The protein component of ribonuclease P from Cytophagales poses a problem of mixed chemistry. At the site considered here, aromatic and aliphatic side chains lie between a helix and a set of strands, with polar and charged groups around them and a lysine-rich loop alongside. A binder has to cover the greasy surface while accommodating neighbours that are comfortable in water.

The target sequence: MGFSLKKHEILRSKKSIQELFENGSSFFLYPFKTFYLPNTGETCTQVLFTVPKKYFKKAVDRNLVRRRMREAYRLNKNALNSAQNESLSLSIALIYISKSKLSFNEIDDKLKQVIVRLNKVQS

The starting design, a helical minibinder of 63 residues: DVDEAVDIMREYHPDTVEAIKNGKISKEEFFQKFRKFFKAFGGENEEEAKKLAKELFEKVKNE

Predicted starting complex, target first:
């Protein structure tokens, strides 16, 4: 069992990303605006980690936050039902909405709440 | 906030951004296609979503 975040778990398809933002459902749990859309069942759950330029002009800051988001997801993905069962697979976008560079522990805490909420939307 | 929505649209929906610039999609068509997206940024309020869509459309068109 691995906590690695593999390339196929990263949402990269232009078509899939466009469909997610066009048709996806959403909710907000500070600092994350979360979009989600069921996959057709041919792929695993895939996640996009994005930090709008509005909040951080410097790429180094956006990359730092994005890395913390990716790390928190990597460590917590086993608690996400869609990550453990391909019949429940989702396309997910986590959009960071804050001017603050939250610490890893703060991001980890909030991401756990997002996972609980994502599990509820599938029940 | 319109700037958050603009960042997402420019990065992840560039074909739509080009359609706006080229006059290939109207404001109304754009809002109807992205209604859920703009409600996400407008607090699930239809009028705020319409306002955000209009602002984004004009911002892209006038660049």

All structures and outcomes here were computed, and none was measured in the laboratory. In each round, a script made replacements in the current lead, meaning the best binder design up to that point.

## Round 1: D1S/F37Y

In the starting design, Asp1 formed a salt bridge with target Lys54, and Phe37, in the third helix, rested against target Phe21 and Phe35. The predicted effect of D1S/F37Y was strongly negative, and the pair was dropped. The variant could not be placed reliably on the target. Tyrosine's hydroxyl may have been unwelcome between hydrophobic rings, but no contacts were available to support that idea.

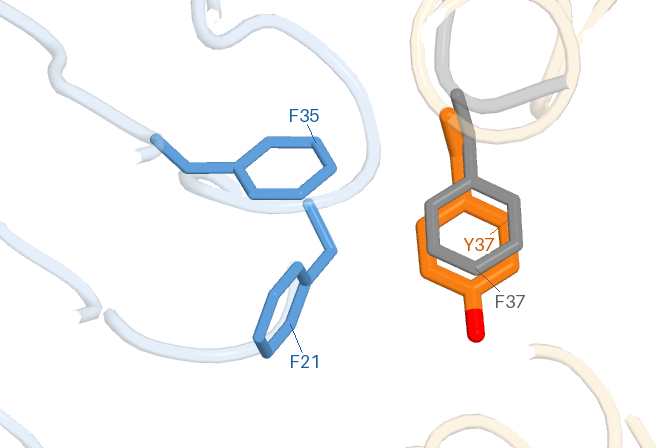
F37Y beside target Phe21 and Phe35, with the old side chain in gray, the new one in orange and target residues in blue. Dashes in these pictures mark polar contacts in a single prediction; a bond that most other predictions lack is treated as absent in the text.

## Round 2: D3T/A40R

Binder Asp3 touched target Lys54, while Ala40 lay against target Phe35 and hydrogen-bonded through its backbone to target Lys33. D3T/A40R gave a much poorer predicted binder and was discarded. Its binding geometry was uncertain. Arginine might have crowded a spot that suited alanine, or removing a negative charge near the lysine might have mattered.

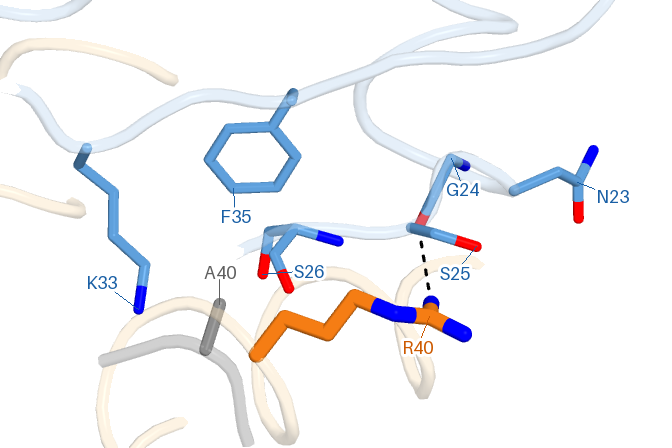
A40R among target Asn23, Ser25, Lys33 and Phe35.

## Round 3: I8M/H13S

Ile8, in the binder's first helix, nestled against target Phe21 and Ile95. In the following loop, His13 contacted target Gln18 and hydrogen-bonded to its backbone. The calculation heavily disfavored I8M/H13S, so the starting design stayed. No dependable complex emerged. Trading a branched side chain for a flexible one while shrinking the loop residue plausibly loosened the fit.

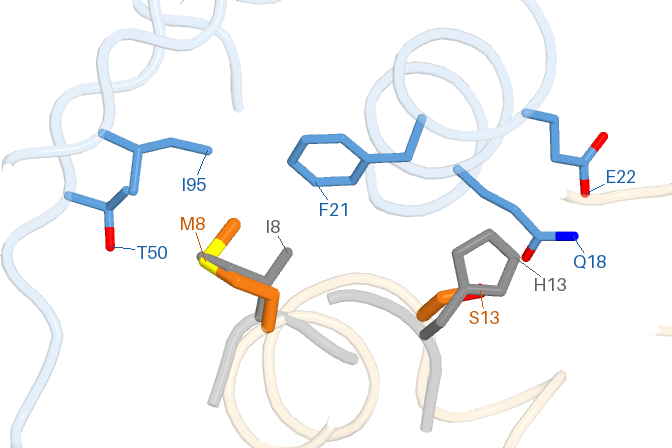
I8M/H13S with target Gln18, Phe21 and Ile95.

## Round 4: E4D/F37H

E4D/F37H shortened binder Glu4, which hydrogen-bonded to target Tyr55 and touched target Ile97, and replaced Phe37, the partner of target Phe21 and Phe35. The variant was expected to be a far weaker binder and was set aside. Its position on the target was unresolved, leaving aspartate's shorter reach and histidine's polarity as possible causes.

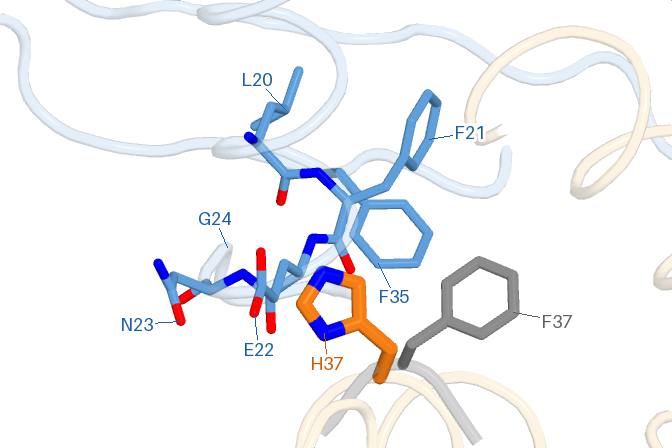
F37H laid onto the earlier design's pose, near target Phe21 and Phe35.

## Round 5: K36S/F37I

Binder Lys36 hydrogen-bonded to target Ser25 and the backbone of target Asn23, next to the aromatic contacts of binder Phe37. K36S/F37I was predicted to be severely deleterious and was not kept. It yielded no trustworthy pose. Tyrosine, histidine and isoleucine had now all fared badly at position 37, suggesting a preference for a flat, nonpolar ring, though each came with another replacement.

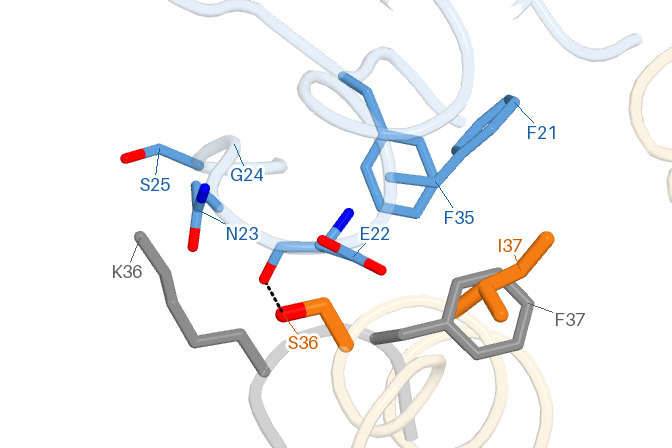
K36S/F37I facing target Phe21, Asn23, Ser25 and Phe35.

## Round 6: H13R/D15E

Both of these binder positions faced the target's helix, His13 meeting target Gln18 and Asp15 forming a salt bridge with target Lys14. H13R/D15E was strongly disfavored by the calculation, leaving the current lead in place. With no credible bound arrangement, one can only guess that the longer side chains fitted poorly.

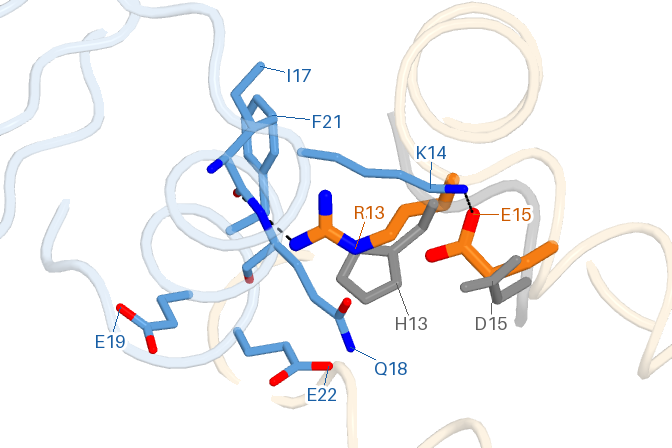
H13R/D15E alongside target Lys14, Ile17, Gln18 and Phe21.

## Round 7: D1S/E4I

D1S/E4I removed acidic side chains near the binder's N-terminus. Asp1 had paired with target Lys54, and Glu4 had lain against target Tyr55 and Ile97, hydrogen-bonding to the tyrosine. The predicted effect was positive, and this variant became the current lead.

Ser1 only grazed target Lys54, whose salt bridge passed to binder Asp3. Ile4 settled against target Pro52 and Lys54. A proline ring and a lysine's carbon chain both offer nonpolar surface, so isoleucine probably improved packing while the charge stayed paired, although its effect was not isolated.

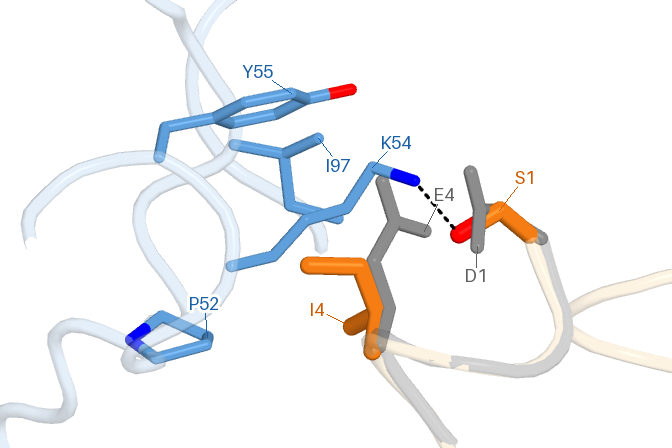
D1S/E4I with target Pro52, Lys54, Tyr55 and Ile97.

## Round 8: D3E/Y12N

Binder Asp3 now held the salt bridge to target Lys54. Tyr12, at the end of the first helix, covered target Ile17, Phe21, Leu48 and Thr50, hydrogen-bonding to the threonine and, through its backbone, to target Gln18. D3E/Y12N made a much poorer predicted binder and was rejected.

Glu3 kept the salt bridge and Asn12 the bond to target Thr50, but the ring's packing vanished. Binder His13 picked up target Ile17 and Phe21 while losing its hydrogen bond to target Gln18. A polar histidine was perhaps poor cover for that hydrophobic patch.

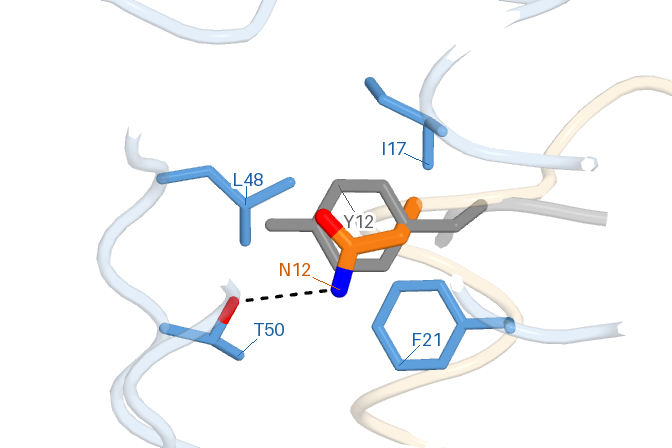
Y12N against target Ile17, Phe21, Leu48 and Thr50.

## Round 9: Y12N/H13L

In the current lead, Tyr12 still spanned the hydrophobic patch and His13 still bonded to the backbone of target Gln18. Y12N/H13L was favored by the calculation, and both replacements were carried forward.

Asn12 touched target Leu48 and hydrogen-bonded to target Thr50, while Leu13 lay across target Ile17, Gln18 and Phe21. Binder Glu11 gained a salt bridge to target Arg66 and binder Phe34 reached target Phe21, though binder Lys36 lost its bond to target Ser25. The new neighbours seemed to divide tyrosine's job, with asparagine supplying the hydrogen bond and leucine the nonpolar cover. That would explain why Y12N fared so differently beside histidine.

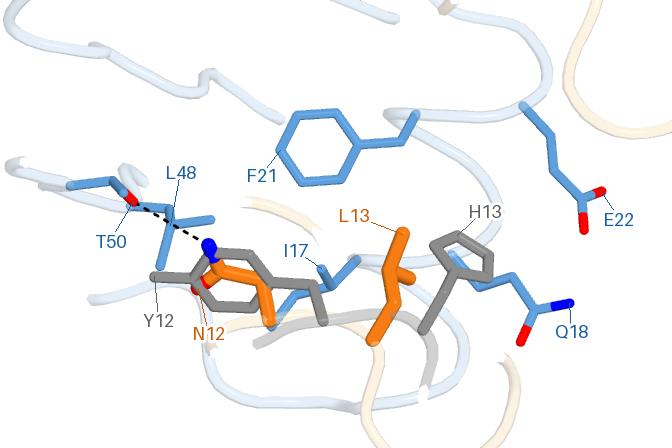
Y12N/H13L with target Ile17, Gln18, Phe21, Leu48 and Thr50.

## Round 10: D3E/K24E

D3E/K24E lengthened the acid paired with target Lys54 and reversed the charge of binder Lys24, a loop residue without lasting target contact. The pair was predicted to be neutral and was not adopted. Glu3 preserved the salt bridge, and Glu24 stayed off the interface. This pointed to Y12N as the likelier liability in round 8.

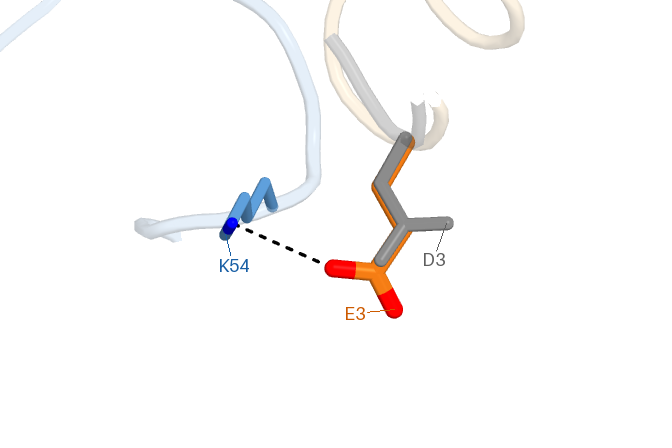
D3E next to target Lys54.

## Round 11: I8M/K33Y

Binder Ile8 sat against target Phe21 and Ile95, and the binder's own Lys33, in the third helix, formed a salt bridge with target Glu22. With I8M/K33Y, the design was expected to be a much weaker binder, so the current lead stood. The complex could not be modelled with confidence. Methionine was again suspect, but removing the charge pair could also have been responsible.

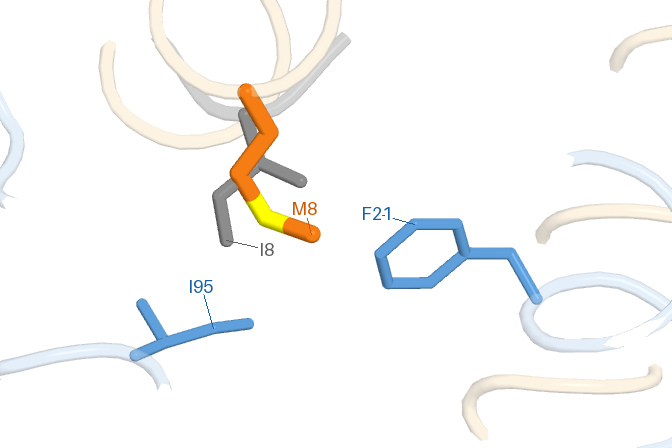
I8M beside target Phe21 and Ile95.

## Round 12: D3E/K39R

Binder Asp3, the partner of target Lys54, was replaced together with Lys39, a third-helix residue with no persistent target contact. D3E/K39R left the prediction essentially unchanged, and neither was retained. The salt bridge survived and Arg39 found no steady partner. Binder Ser1 gained a hydrogen bond to target Lys54, without evident benefit.

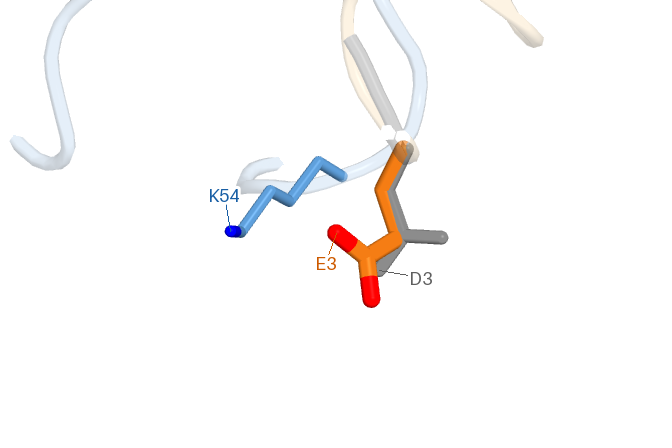
D3E and the target's Lys54.

## Round 13: D3E/F34Y

D3E/F34Y combined the same replacement beside target Lys54 with a hydroxyl on binder Phe34, which leaned on target Phe21 and Glu22. The calculation neither favored nor disfavored it, and the current lead remained. Both new residues kept their predecessors' contacts, suggesting that position 34 had room for the hydroxyl.

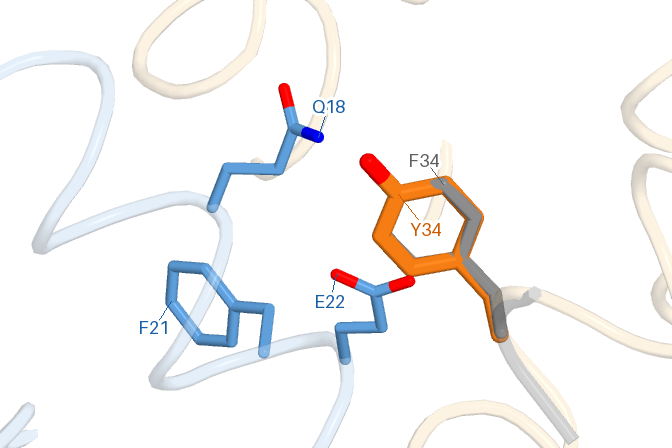
F34Y near target Gln18, Phe21 and Glu22.

## Round 14: Q32K/F34Y

In the binder's third helix, Gln32 made no regular contact with the target, whereas Phe34 met target Phe21 and Glu22. Q32K/F34Y was a comparable predicted binder and was not taken forward. Lys32 remained unengaged, and Tyr34 reproduced the ring contacts, so the interface probably changed little.

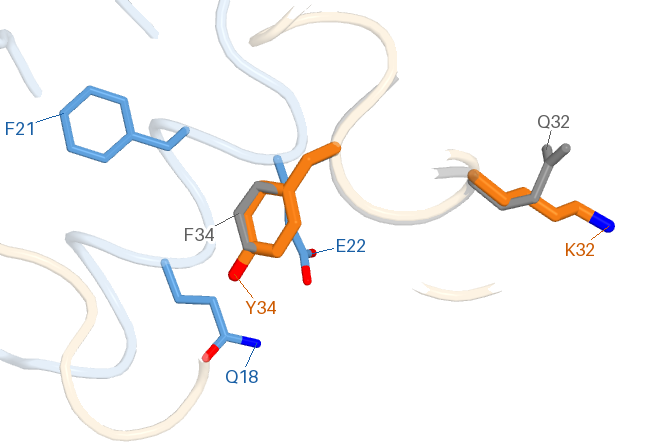
Q32K/F34Y with target Gln18, Phe21 and Glu22.

## Round 15: K24E/F34Y

K24E/F34Y altered the binder's noncontacting loop lysine along with the ring beside target Phe21 and Glu22. The predicted effect was negligible, and the current lead was kept. Tyr34 packed as before. Binder Ile4 lost a contact it had by then with target Ile97, and binder Glu11 lost its salt bridge to target Arg66, hinting that neither interaction was essential.

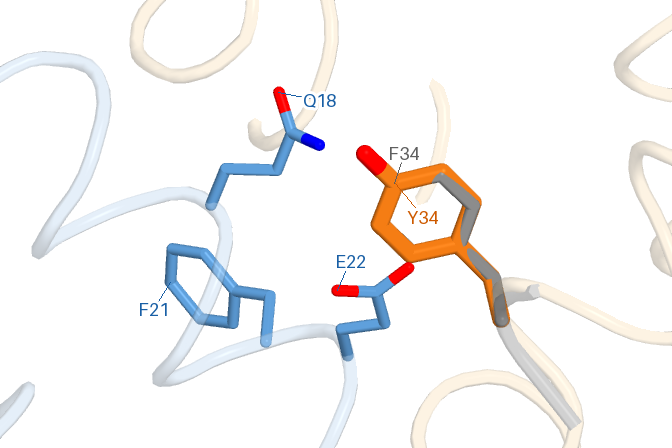
F34Y opposite target Gln18, Phe21 and Glu22.

## Round 16: S1Q/I8Y

Binder Ser1 merely brushed target Lys54, while Ile8 fitted against target Phe21 and Ile95. S1Q/I8Y was predicted to be highly deleterious and was dropped. Gln1 made no lasting contact. Tyr8 kept isoleucine's partners and also reached target Thr50, which lost its hydrogen bond to binder Asn12. The larger ring may have gained packing by disturbing its neighbour.

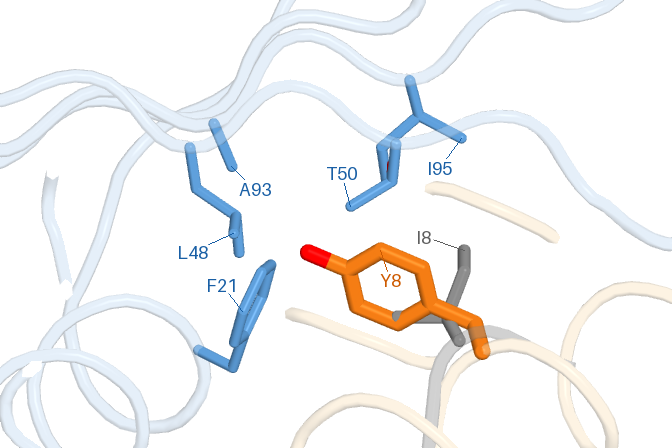
I8Y among target Phe21, Leu48, Thr50 and Ile95.

## Round 17: I4E/L13F

I4E/L13F restored glutamate where binder Ile4 touched target Pro52, Lys54 and Ile97, and enlarged Leu13, which covered target Ile17, Gln18 and Phe21. The result was a far poorer predicted binder, and it was discarded.

Glu4 regained the hydrogen bond to target Tyr55 but left the proline. Phe13 exchanged target Ile17 for target Glu22, and binder Asn12 lost hold of target Leu48 and Thr50. The bulky ring may have displaced the end of the helix, adding to the lost packing at position 4.

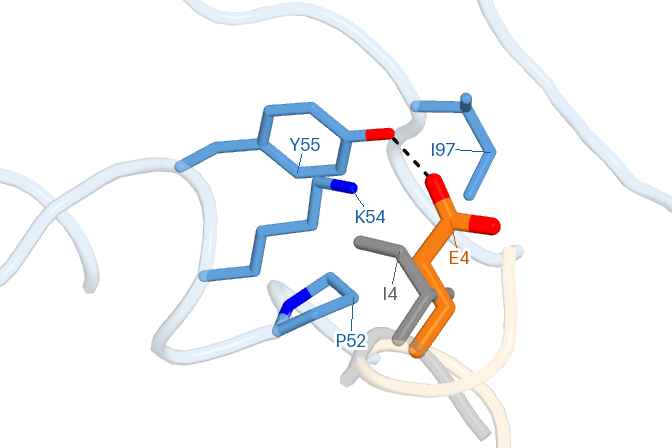
I4E with target Pro52, Lys54, Tyr55 and Ile97.

## Round 18: D7P/E11I

In the binder's first helix, Asp7 lay against target Pro52 and Lys53 and hydrogen-bonded to the backbone of target Lys53 and Lys54. Glu11 paired with target Arg66. The calculation sharply disfavored D7P/E11I, and it was not kept.

Pro7 retained only the contact with target Pro52, Ile11 scarcely reached target Thr50, and binder Ile4 and Asn12 each lost some packing. Proline's side chain cannot accept hydrogen bonds and tends to distort helices, making it the likelier cause.

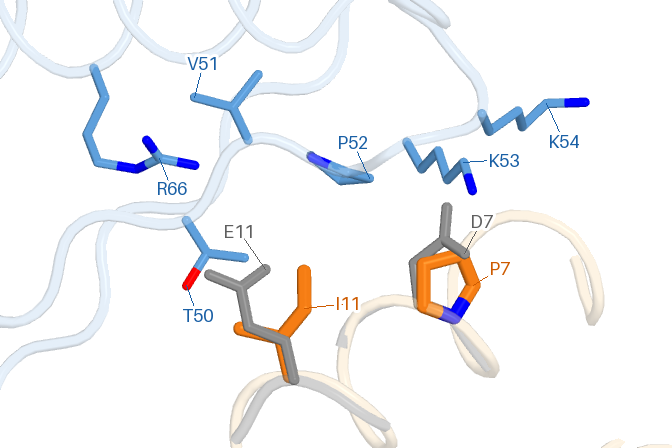
D7P/E11I beside target Thr50, Pro52, Lys53, Lys54 and Arg66.

## What the predictions favored

The best design came from round 9 and carried D1S/E4I/Y12N/H13L. It was a far better predicted binder than the start, with a confidently modelled interface.

Its sequence: SVDIAVDIMRENLPDTVEAIKNGKISKEEFFQKFRKFFKAFGGENEEEAKKLAKELFEKVKNE

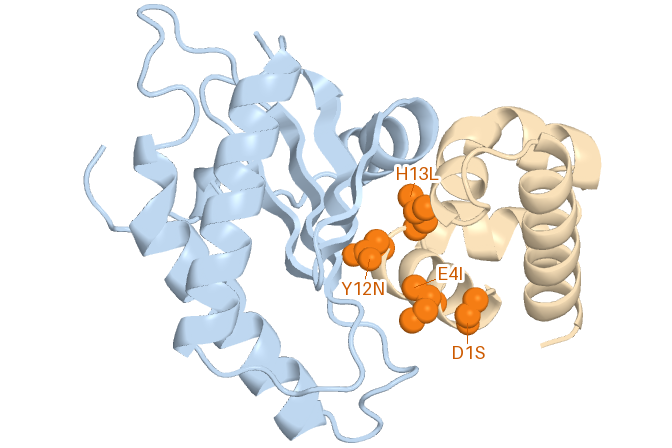
The final complex, with the target in pale blue, the binder in pale orange and side chains differing from the start as orange spheres.

Because replacements came in pairs, preferences at single positions remain inferences. The predictions favored a close hydrophobic fit around target Phe21, supplied by binder Ile8, Leu13, Phe37 and either phenylalanine or tyrosine at 34. Binder Ala40 and Phe41 extended this over target Phe35, and Ile4 suited target Pro52.

Among polar contacts, they favored binder Asp7 against the target's loop backbone and a hydrogen bond from position 12 to target Thr50, with asparagine serving when leucine sat beside it. Either acid at position 3 matched target Lys54, while binder Asp15 and Lys33 complemented target Lys14 and Glu22.

Charge changes away from the interface offered no predicted gain. The calculations argued against methionine or tyrosine at 8, proline at 7, extra bulk at 13 or 40, replacing Phe37, and shrinking position 12 without nonpolar cover next door.